# Nanobody replacements against a bacterial four helix bundle protein

Target, a four helix bundle protein from bacteria: MGERINSYKELRVYQNAMETAMKIFEVTKTFPPEEKYSMVDQMRRSSRSVCANLAEAWRKRRYKAAFVAKLSDAESEACETQVWIEFALRCAYLEKALAGELDQCYDKIIGQLVTMIGDAEKWLIK

Starting nanobody, numbered sequentially along the chain: QVQLVETGGGLVQPGGSLRLSCTASGFTFSEKQMTWYRQAPGKQRELVAVIWSDGSKANYTDSVRGRFTISRDNTKNMVYLQMNSLKPEDTAVYYCNVGFSSSWGQGTQVTVSS

The predicted pose of the binder on its target:
């Protein structure tokens, strides 16, 4: 399939990250009120940051090192979100099946980011 | 092939009650959390309630807590929403959902009006 992408919004990894971040938003509405300004805040921040860092990376494609650095930031935020998912599971805020599903969503996103980093030269622009 | 069929909606006066039902198929019902959402005209669809796969835990949005009860019957693949003390602001199309998915049924209309 040809690379006819004009916006970061067309990246499949961005679409997956956004969809998963929206699931995190909905799921965290069920967490106890005492987590509102702690775990909920952190999970929403890290999940949304994956998307924001992808958008930033898209605009930094003139410089390989800058592009890769922002993709690596997105990867790190995805991994941080997986840590929060584990806490939520252990605190019995999430069922095992749902926590596993969300964790696998971030594994896929991380894999897509790793591939994109490895192919960074192909994404650069003048 | 997830299929969700909501029933039980209707017109009711303020303070009245309704019980919504949702028949689910196309997935392993007993392994999934189930939710109810609602969408009022001109507004975004919003979460109303969630019930864990084994029915052991339920949670509600603040606006319905104490008035609505979500329940499920894993032998019949059904989820229910008992709505008591209904208010005009509860008027909406109600949808059940598999967890927090993007797969929607047609919904059932609830209208609370004098």
């Amino acid at each position: 399939m040809g690379e006819r992408i004009n916006s970061y919004k067309e990246l499949r990894v961005y679409q997956n990250a956004m969809e998963t971040a929206m699931k995190i938003f909905e799921v965290t509405k069920t967490f106890p009120p005492e987590e509102k300004y702690s775990m909920v805040d952190q999970m929403r921040r890290s999940s949304r940051s994956v998307c924001a860092n992808l958008a930033e990376a898209w605009r930094k494609r003139r410089y390989k090192a800058a592009f890769v650095a922002k993709l690596s930031d997105a990867e790190s935020e995805a991994c941080e979100t997986q840590v929060w998912i584990e806490f939520a599971l252990r605190c019995a805020y999430l069922e095992k099946a749902l926590a596993g599903e969300l964790d696998q969503c971030y594994d896929k996103i991380i894999g897509q980011l790793v591939t994109m980093i490895g192919d960074a030269e192909k994404w650069l622009i003048k | 092939q997830v299929q969700l069929v909501e029933t039980g909606g209707g017109l009711v006066q303020p303070g009245g009650s309704l019980r919504l039902s949702c028949t689910a198929s196309g997935f392993t019902f007993s392994e999934k959390q189930m939710t109810w959402y609602r969408q009022a005209p001109g507004k975004q669809r919003e979460l109303v309630a969630v019930i864990w796969s084994d029915g052991s835990k339920a949670n509600y949005t603040d606006s319905v807590r104490g008035r609505f009860t979500i329940s499920r019957d894993n032998t019949k693949n059904m989820v229910y929403l008992q709505m008591n003390s209904l208010k005009p602001e509860d008027t909406a199309v109600y949808y059940c959902n598999v967890g927090f998915s993007s797969s929607w049924g047609q919904g059932t209309q609830v209208t609370v009006s004098s």

All structures and outcomes here are predicted, and none rests on a binding measurement.

## Step 1: W52F

Trp52, in the binder's CDR2, rests against Ala92, Leu94 and Glu95 in a target loop. With phenylalanine here, the design ranks worse, and the starting sequence stays.

Phe52 misses Ala92 and the pose shifts: the binder's Leu47 and Arg65 reach target Thr30 and Pro33, while its Phe100 leaves target Glu26. A single ring is probably too small to span the loop.

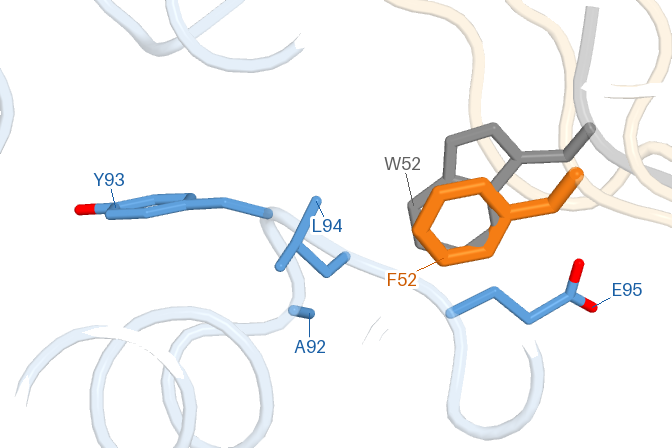
W52F beside target Ala92, Tyr93, Leu94 and Glu95, with the old side chain gray, the new one orange and the target's residues blue. Each close-up shows one of several predicted models, with close polar atoms joined by dashes; the text follows the consensus of the predictions, so the two can differ.

## Step 2: V50T and F100Y

The binder's Val50 (CDR2) contacts target Thr30, and its Phe100 (CDR3) lies on the helical residues Glu26, Val27 and Leu98. Together, the replacements are predicted to be beneficial, and both are carried forward.

Thr50 only grazes Thr30, while Tyr100 keeps the same three partners. Each adds a hydroxyl, but the contacts do not explain the gain, and neither can be credited alone.

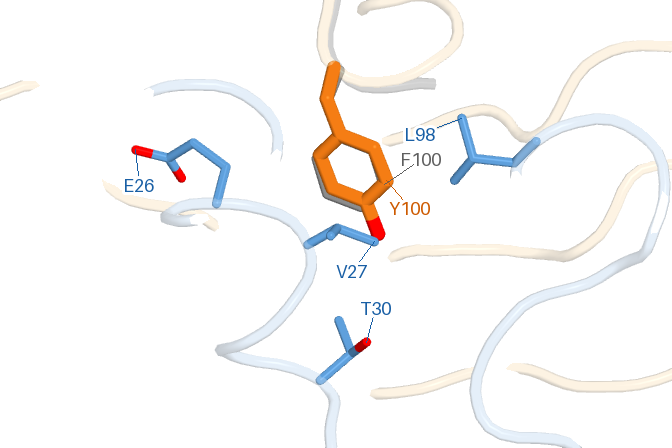
F100Y with target Glu26, Val27, Thr30 and Leu98.

## Step 3: W52F and S53R

Next to the binder's Trp52, which covers target Ala92, Leu94 and Glu95, Ser53 makes two hydrogen bonds to Glu95, one involving backbone. The double replacement ranks far worse than the best design so far and is dropped.

No reliable binding mode emerges. Arginine could in principle pair with glutamate, but its length may not suit this close contact, and W52F is already unfavorable by itself.

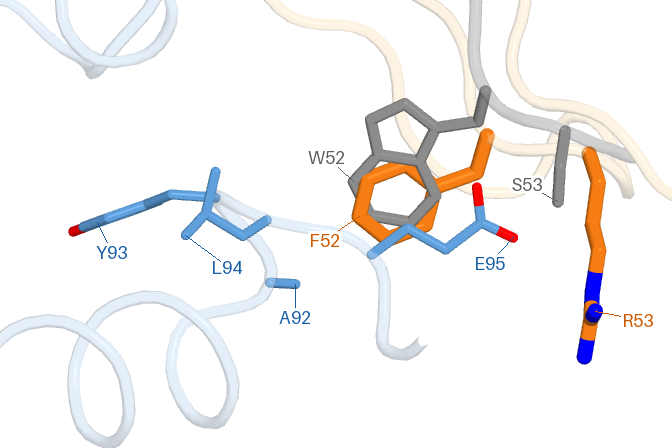
W52F and S53R near target Ala92, Tyr93, Leu94 and Glu95.

## Step 4: G99N

Gly99, in the binder's CDR3, has no lasting contact with the target. With asparagine, the modelled interface improves, giving a new best design so far.

Asn99 hydrogen-bonds to target Glu101, and the binder's Asn59 gains a bond to the backbone of target Thr30. The amide likely helps by offering a donor to a carboxylate that glycine leaves unused.

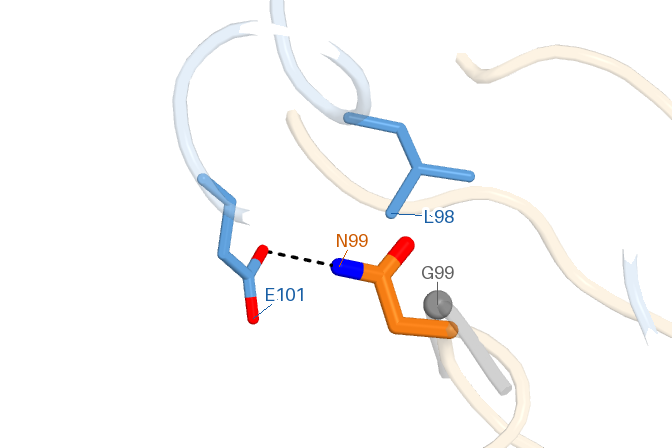
G99N beside target Leu98 and Glu101.

## Step 5: Y100F

The binder's Tyr100 sits on target Glu26, Val27 and Leu98. Returning it to phenylalanine is predicted to be neutral, so tyrosine stays.

Phe100 keeps these partners and adds Thr30. At target Glu95, a hydrogen bond from the binder's Gln33 and a close like-charge approach by its Asp54 both disappear. The ring seems to matter more than the hydroxyl at position 100.

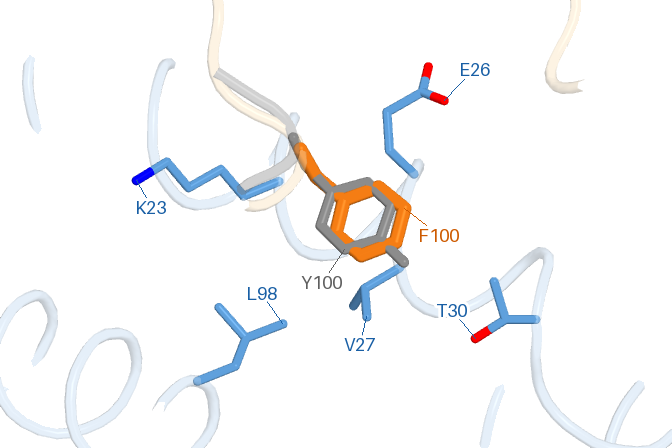
Y100F among target Lys23, Glu26, Val27, Thr30 and Leu98.

## Step 6: W52F and K57G

Two of the binder's CDR2 residues meet the same target loop: Trp52 lies across Ala92, Leu94 and Glu95, and Lys57 hydrogen-bonds to the Ala92 backbone. Replacing both is predicted to be strongly deleterious, and neither change is kept.

The model cannot place the binder with confidence. Shrinking both side chains plausibly removes too much of the hold on Ala92, though their shares cannot be separated here.

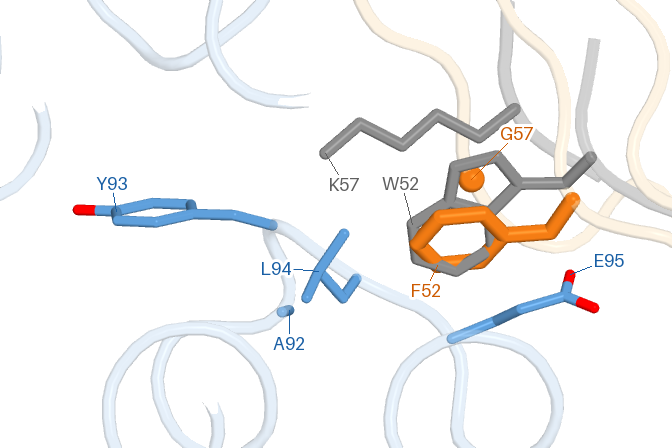
W52F and K57G at target Ala92, Tyr93, Leu94 and Glu95.

## Step 7: D54T

Asp54, in the binder's CDR2, carries a negative charge close to target Glu95. The threonine variant ranks about level with the best design so far and is not adopted.

Thr54 hardly reaches Glu95. Removing the like charge brings no evident benefit, perhaps because solvent already screens the repulsion.

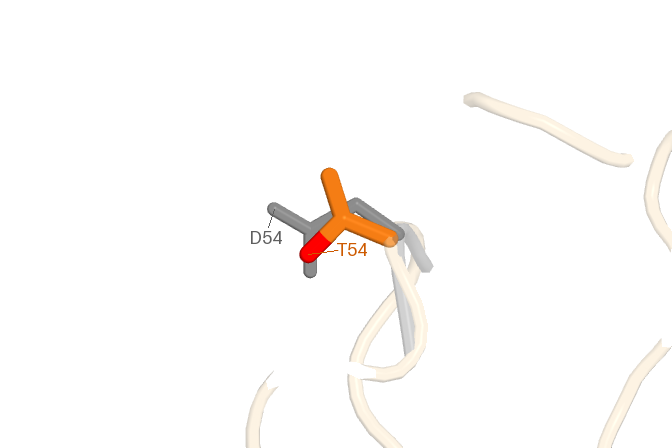
D54T, with no target residue close enough to be drawn.

## Step 8: K32P and N59W

The binder's Lys32 (CDR1) forms a salt bridge with target Glu101. Its Asn59 (CDR2) touches target Thr30 and hydrogen-bonds to that residue's backbone. The ranking is essentially unchanged by the pair, which is set aside.

Pro32 makes no persistent contact, and Trp59 leans on Thr30 without the hydrogen bond. Either both polar interactions are dispensable, or a gain at one position offsets a loss at the other.

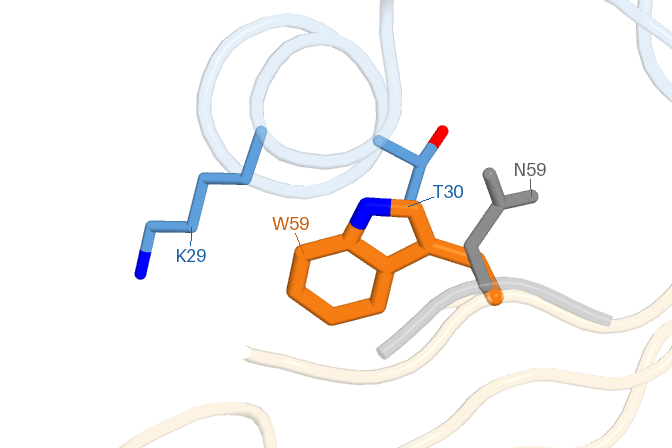
N59W next to target Lys29 and Thr30.

## Step 9: W52Y

Tyrosine replaces the binder's Trp52, which spans target Ala92, Leu94 and Glu95. The modelled interface deteriorates, and tryptophan is retained.

Tyr52 touches only Glu95, and the binder's Thr50 and Asn59 lose their packing and hydrogen bond, respectively, at target Thr30. As with phenylalanine, one ring apparently cannot supply the broad surface of the indole.

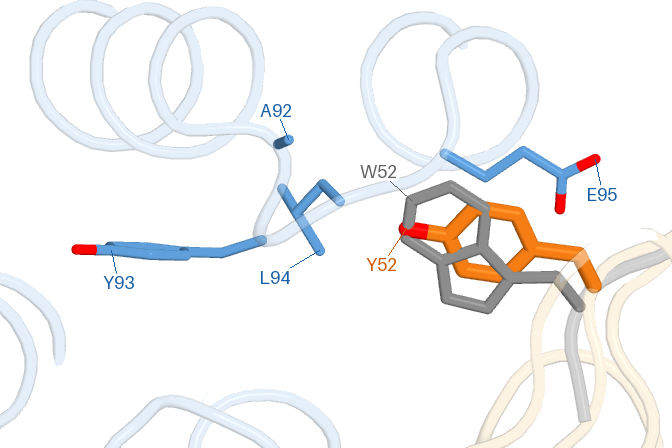
W52Y beside target Ala92, Tyr93, Leu94 and Glu95.

## Step 10: K57I and Y100V

The binder's Lys57 bonds to the backbone of target Ala92, while its Tyr100 covers target Glu26, Val27 and Leu98. This variant ranks much worse and is discarded.

It yields no trustworthy pose. Isoleucine has no side-chain donor, and valine offers much less surface than an aromatic ring, so either or both could be responsible.

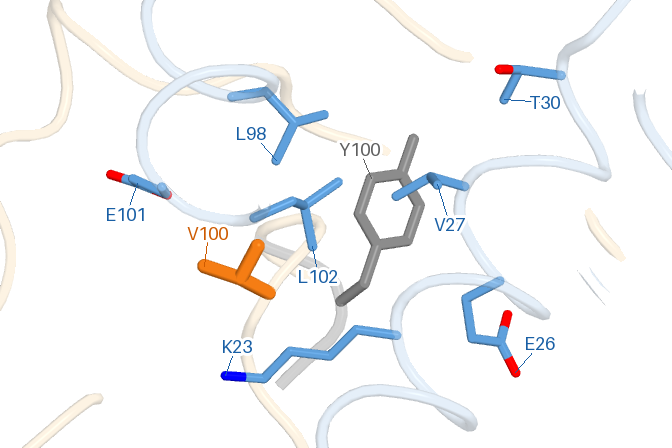
Y100V with target residues including Lys23, Glu26, Val27 and Leu98.

## Step 11: S53D

The binder's Ser53 is hydrogen-bonded twice to target Glu95. Aspartate is predicted to be highly deleterious, so serine remains.

Asp53 keeps the backbone bond and presses against Glu95, but trades the other hydrogen bond for a like-charge encounter. The binder's Asp54 moves away from Glu95, and its Asn59 loses the bond to target Thr30. Repulsion probably costs more at this intimate contact than at position 54.

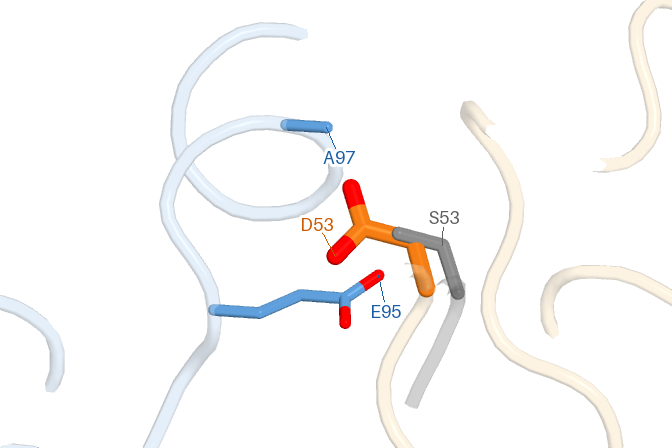
S53D near target Glu95 and Ala97.

## Step 12: W52H and Y100N

These replacements affect the binder's Trp52, on target Ala92, Leu94 and Glu95, and its Tyr100, on target Glu26, Val27 and Leu98. The result ranks far below the best design so far, which stands.

The binder's placement becomes uncertain. Both new side chains are smaller and more polar, which likely strips packing from two patches at once.

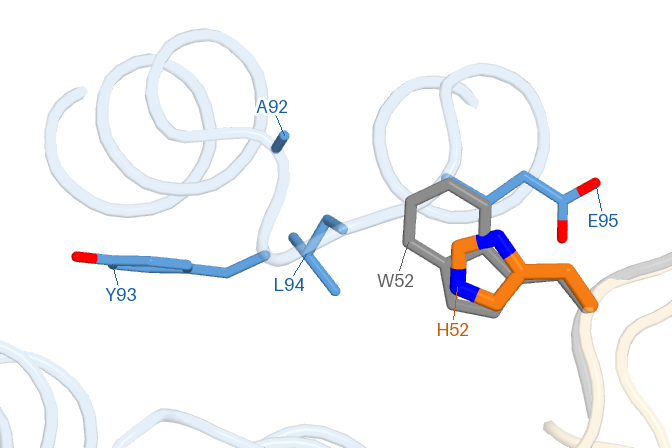
W52H, laid onto the earlier design's pose, with target Ala92, Tyr93, Leu94 and Glu95.

## Step 13: N99F

The binder's Asn99 hydrogen-bonds to target Glu101. With phenylalanine, the modelled interface deteriorates sharply, and the replacement is rejected.

Phe99 settles on target Glu26, Val27 and Leu98, the patch used by the binder's Tyr100. The binder's Leu47 gains contact with target Thr30, but its framework Tyr37 loses a hydrogen bond and packing at Glu26, and its Gln33 loses the bond to Glu95. The ring cannot hydrogen-bond to Glu101 and may crowd an occupied surface.

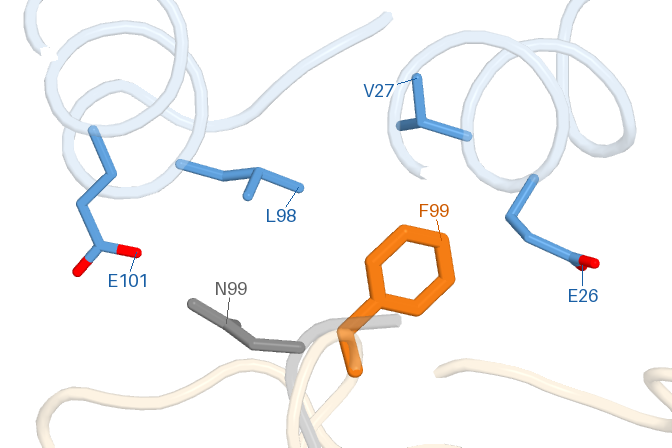
N99F among target Glu26, Val27, Leu98 and Glu101.

## Step 14: N59V

The binder's Asn59 contacts target Thr30 and bonds to its backbone. The valine variant ranks better and becomes the best design so far.

Val59 lies against Thr30 without a hydrogen bond. At target Glu95, the bond from the binder's Gln33 and the like-charge approach of its Asp54 vanish, as they do in neutral step 5. A compact nonpolar group may suit the threonine's methyl, though the contacts alone leave the gain unexplained.

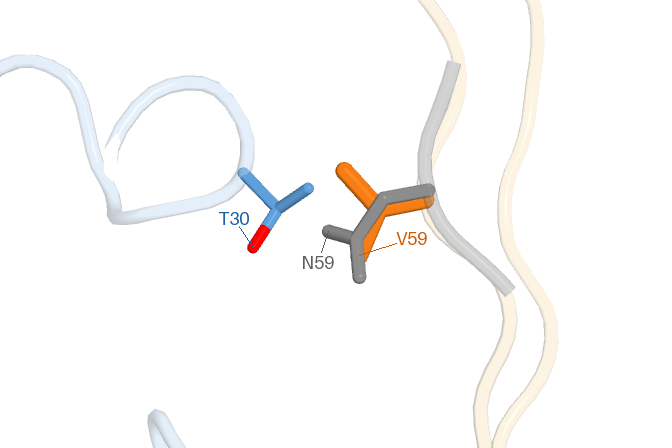
N59V beside target Thr30.

## Step 15: S53Y

Tyrosine takes the place of the binder's Ser53, with its two hydrogen bonds to target Glu95. The predicted effect is severely deleterious, and Ser53 is kept.

No dependable pose is found. Tyrosine also has a hydroxyl, but holds it much farther from the backbone, suggesting that this site needs a short donor.

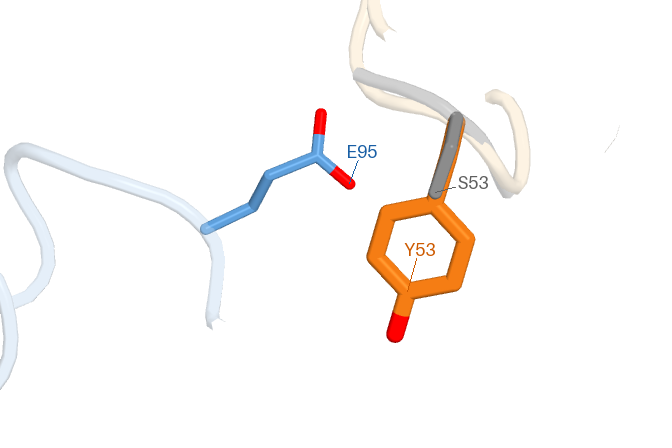
S53Y, laid onto the earlier design's pose, with target Glu95.

## Step 16: Y100N

In the best design so far, the binder's Tyr100 touches target Lys23 as well as Glu26, Val27 and Leu98. Asparagine ranks far worse and is not carried forward.

Asn100 reaches only Lys23. The binder's Tyr37 also loses its hold on target Glu26, and its Asn99 the bond to Glu101. An aromatic ring here seems both to cover the nonpolar patch and to steady neighboring contacts.

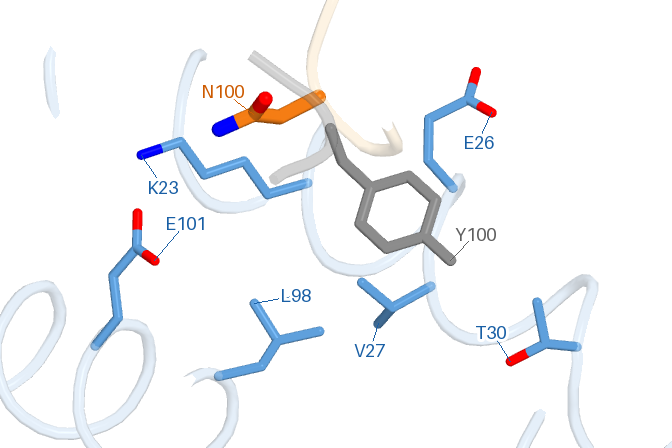
Y100N with target residues including Lys23, Glu26, Val27 and Leu98.

## Step 17: N99L

Leucine replaces the binder's similarly sized Asn99, a hydrogen-bond partner of target Glu101. The modelled interface deteriorates greatly, so asparagine stays.

Leu99 contacts target Val27. The binder's Tyr100 picks up a bond to Glu101, but its Lys32 loses the salt bridge there and its Tyr37 leaves target Glu26. Taken with N99F, this suggests that nonpolar side chains at position 99 are drawn toward Val27 and disturb the surrounding polar contacts.

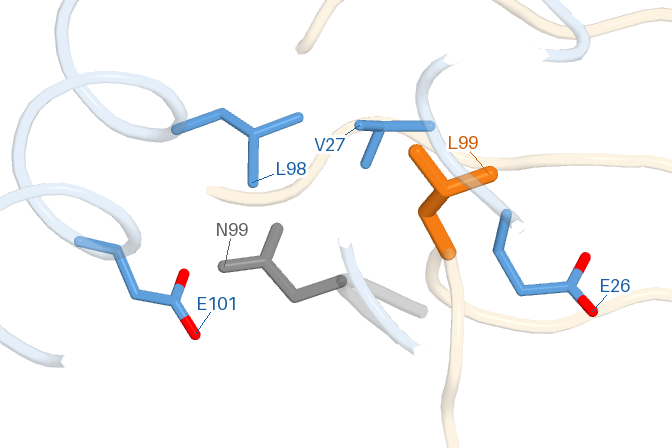
N99L near target Glu26, Val27, Leu98 and Glu101.

## Step 18: W52K and N99Y

The binder's Trp52 rests on target Ala92, Leu94 and Glu95, and its Asn99 bonds to target Glu101. Changing both is predicted to be strongly deleterious, and the best design so far is unchanged.

The model offers no convincing arrangement of the complex. Lysine lacks the flat indole surface, and tyrosine may be too bulky at position 99, but neither effect is isolated.

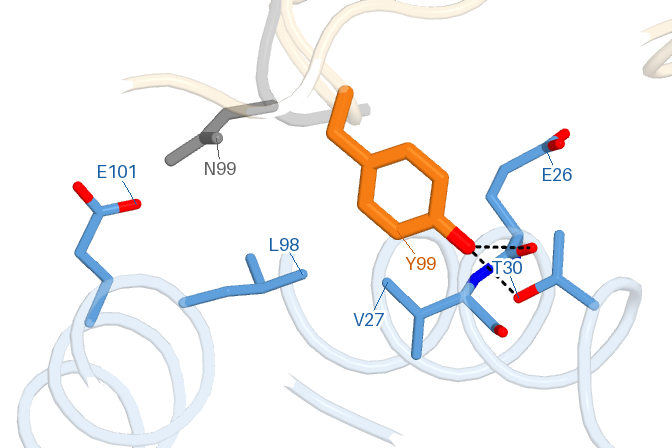
N99Y with target Glu26, Val27, Thr30, Leu98 and Glu101.

## Step 19: K57G

The binder's Lys57 hydrogen-bonds to the backbone of target Ala92. With glycine, the design ranks much worse, and lysine is retained.

The pose is no longer reliably defined, even with Trp52 present. The lysine probably helps fasten CDR2 to the target loop, although glycine may also make CDR2 too flexible.

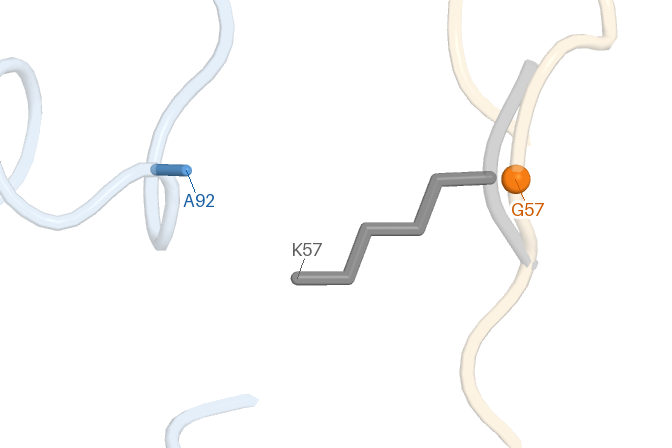
K57G, laid onto the earlier design's pose, with target Ala92.

## The resulting design

The best design overall carries V50T, N59V, G99N and F100Y. It ranks far better than the start, and its interface is predicted with confidence.

Final sequence: QVQLVETGGGLVQPGGSLRLSCTASGFTFSEKQMTWYRQAPGKQRELVATIWSDGSKAVYTDSVRGRFTISRDNTKNMVYLQMNSLKPEDTAVYYCNVNYSSSWGQGTQVTVSS

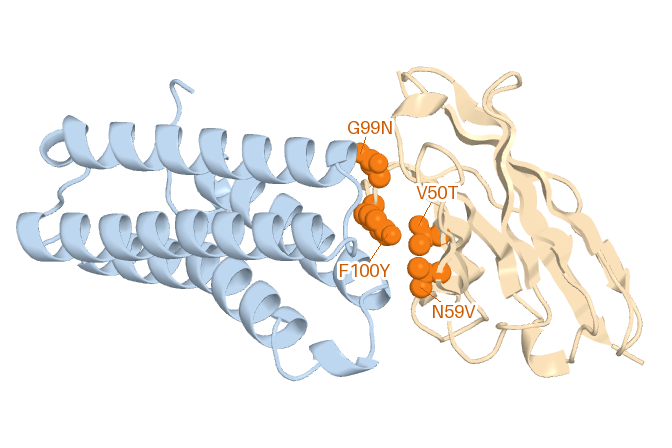
The whole final complex, with the target pale blue, the binder pale orange and the side chains that differ from the start as orange spheres.

## What this target wants from a binder

At the target loop containing Ala92, Leu94 and Glu95, the predictions favor three binder residues: a broad tryptophan at 52, a short serine at 53 bonding to Glu95, and a lysine at 57 reaching the Ala92 backbone.

On the target helices, they favor tyrosine or phenylalanine at binder position 100, over Glu26, Val27 and Leu98, and a small polar asparagine at 99, facing Glu101. The binder's Tyr37 adds contact with Glu26, and its Lys32 a salt bridge to Glu101 that may be dispensable. Against target Thr30, valine is preferred to asparagine at binder position 59, alongside Thr50, whose own contribution is untested.

The modelled results argue against smaller rings at binder position 52, acidic or bulky residues at 53, glycine at 57, large nonpolar side chains at 99 and loss of the ring at 100. Removing the charge at 54 is predicted to make little difference.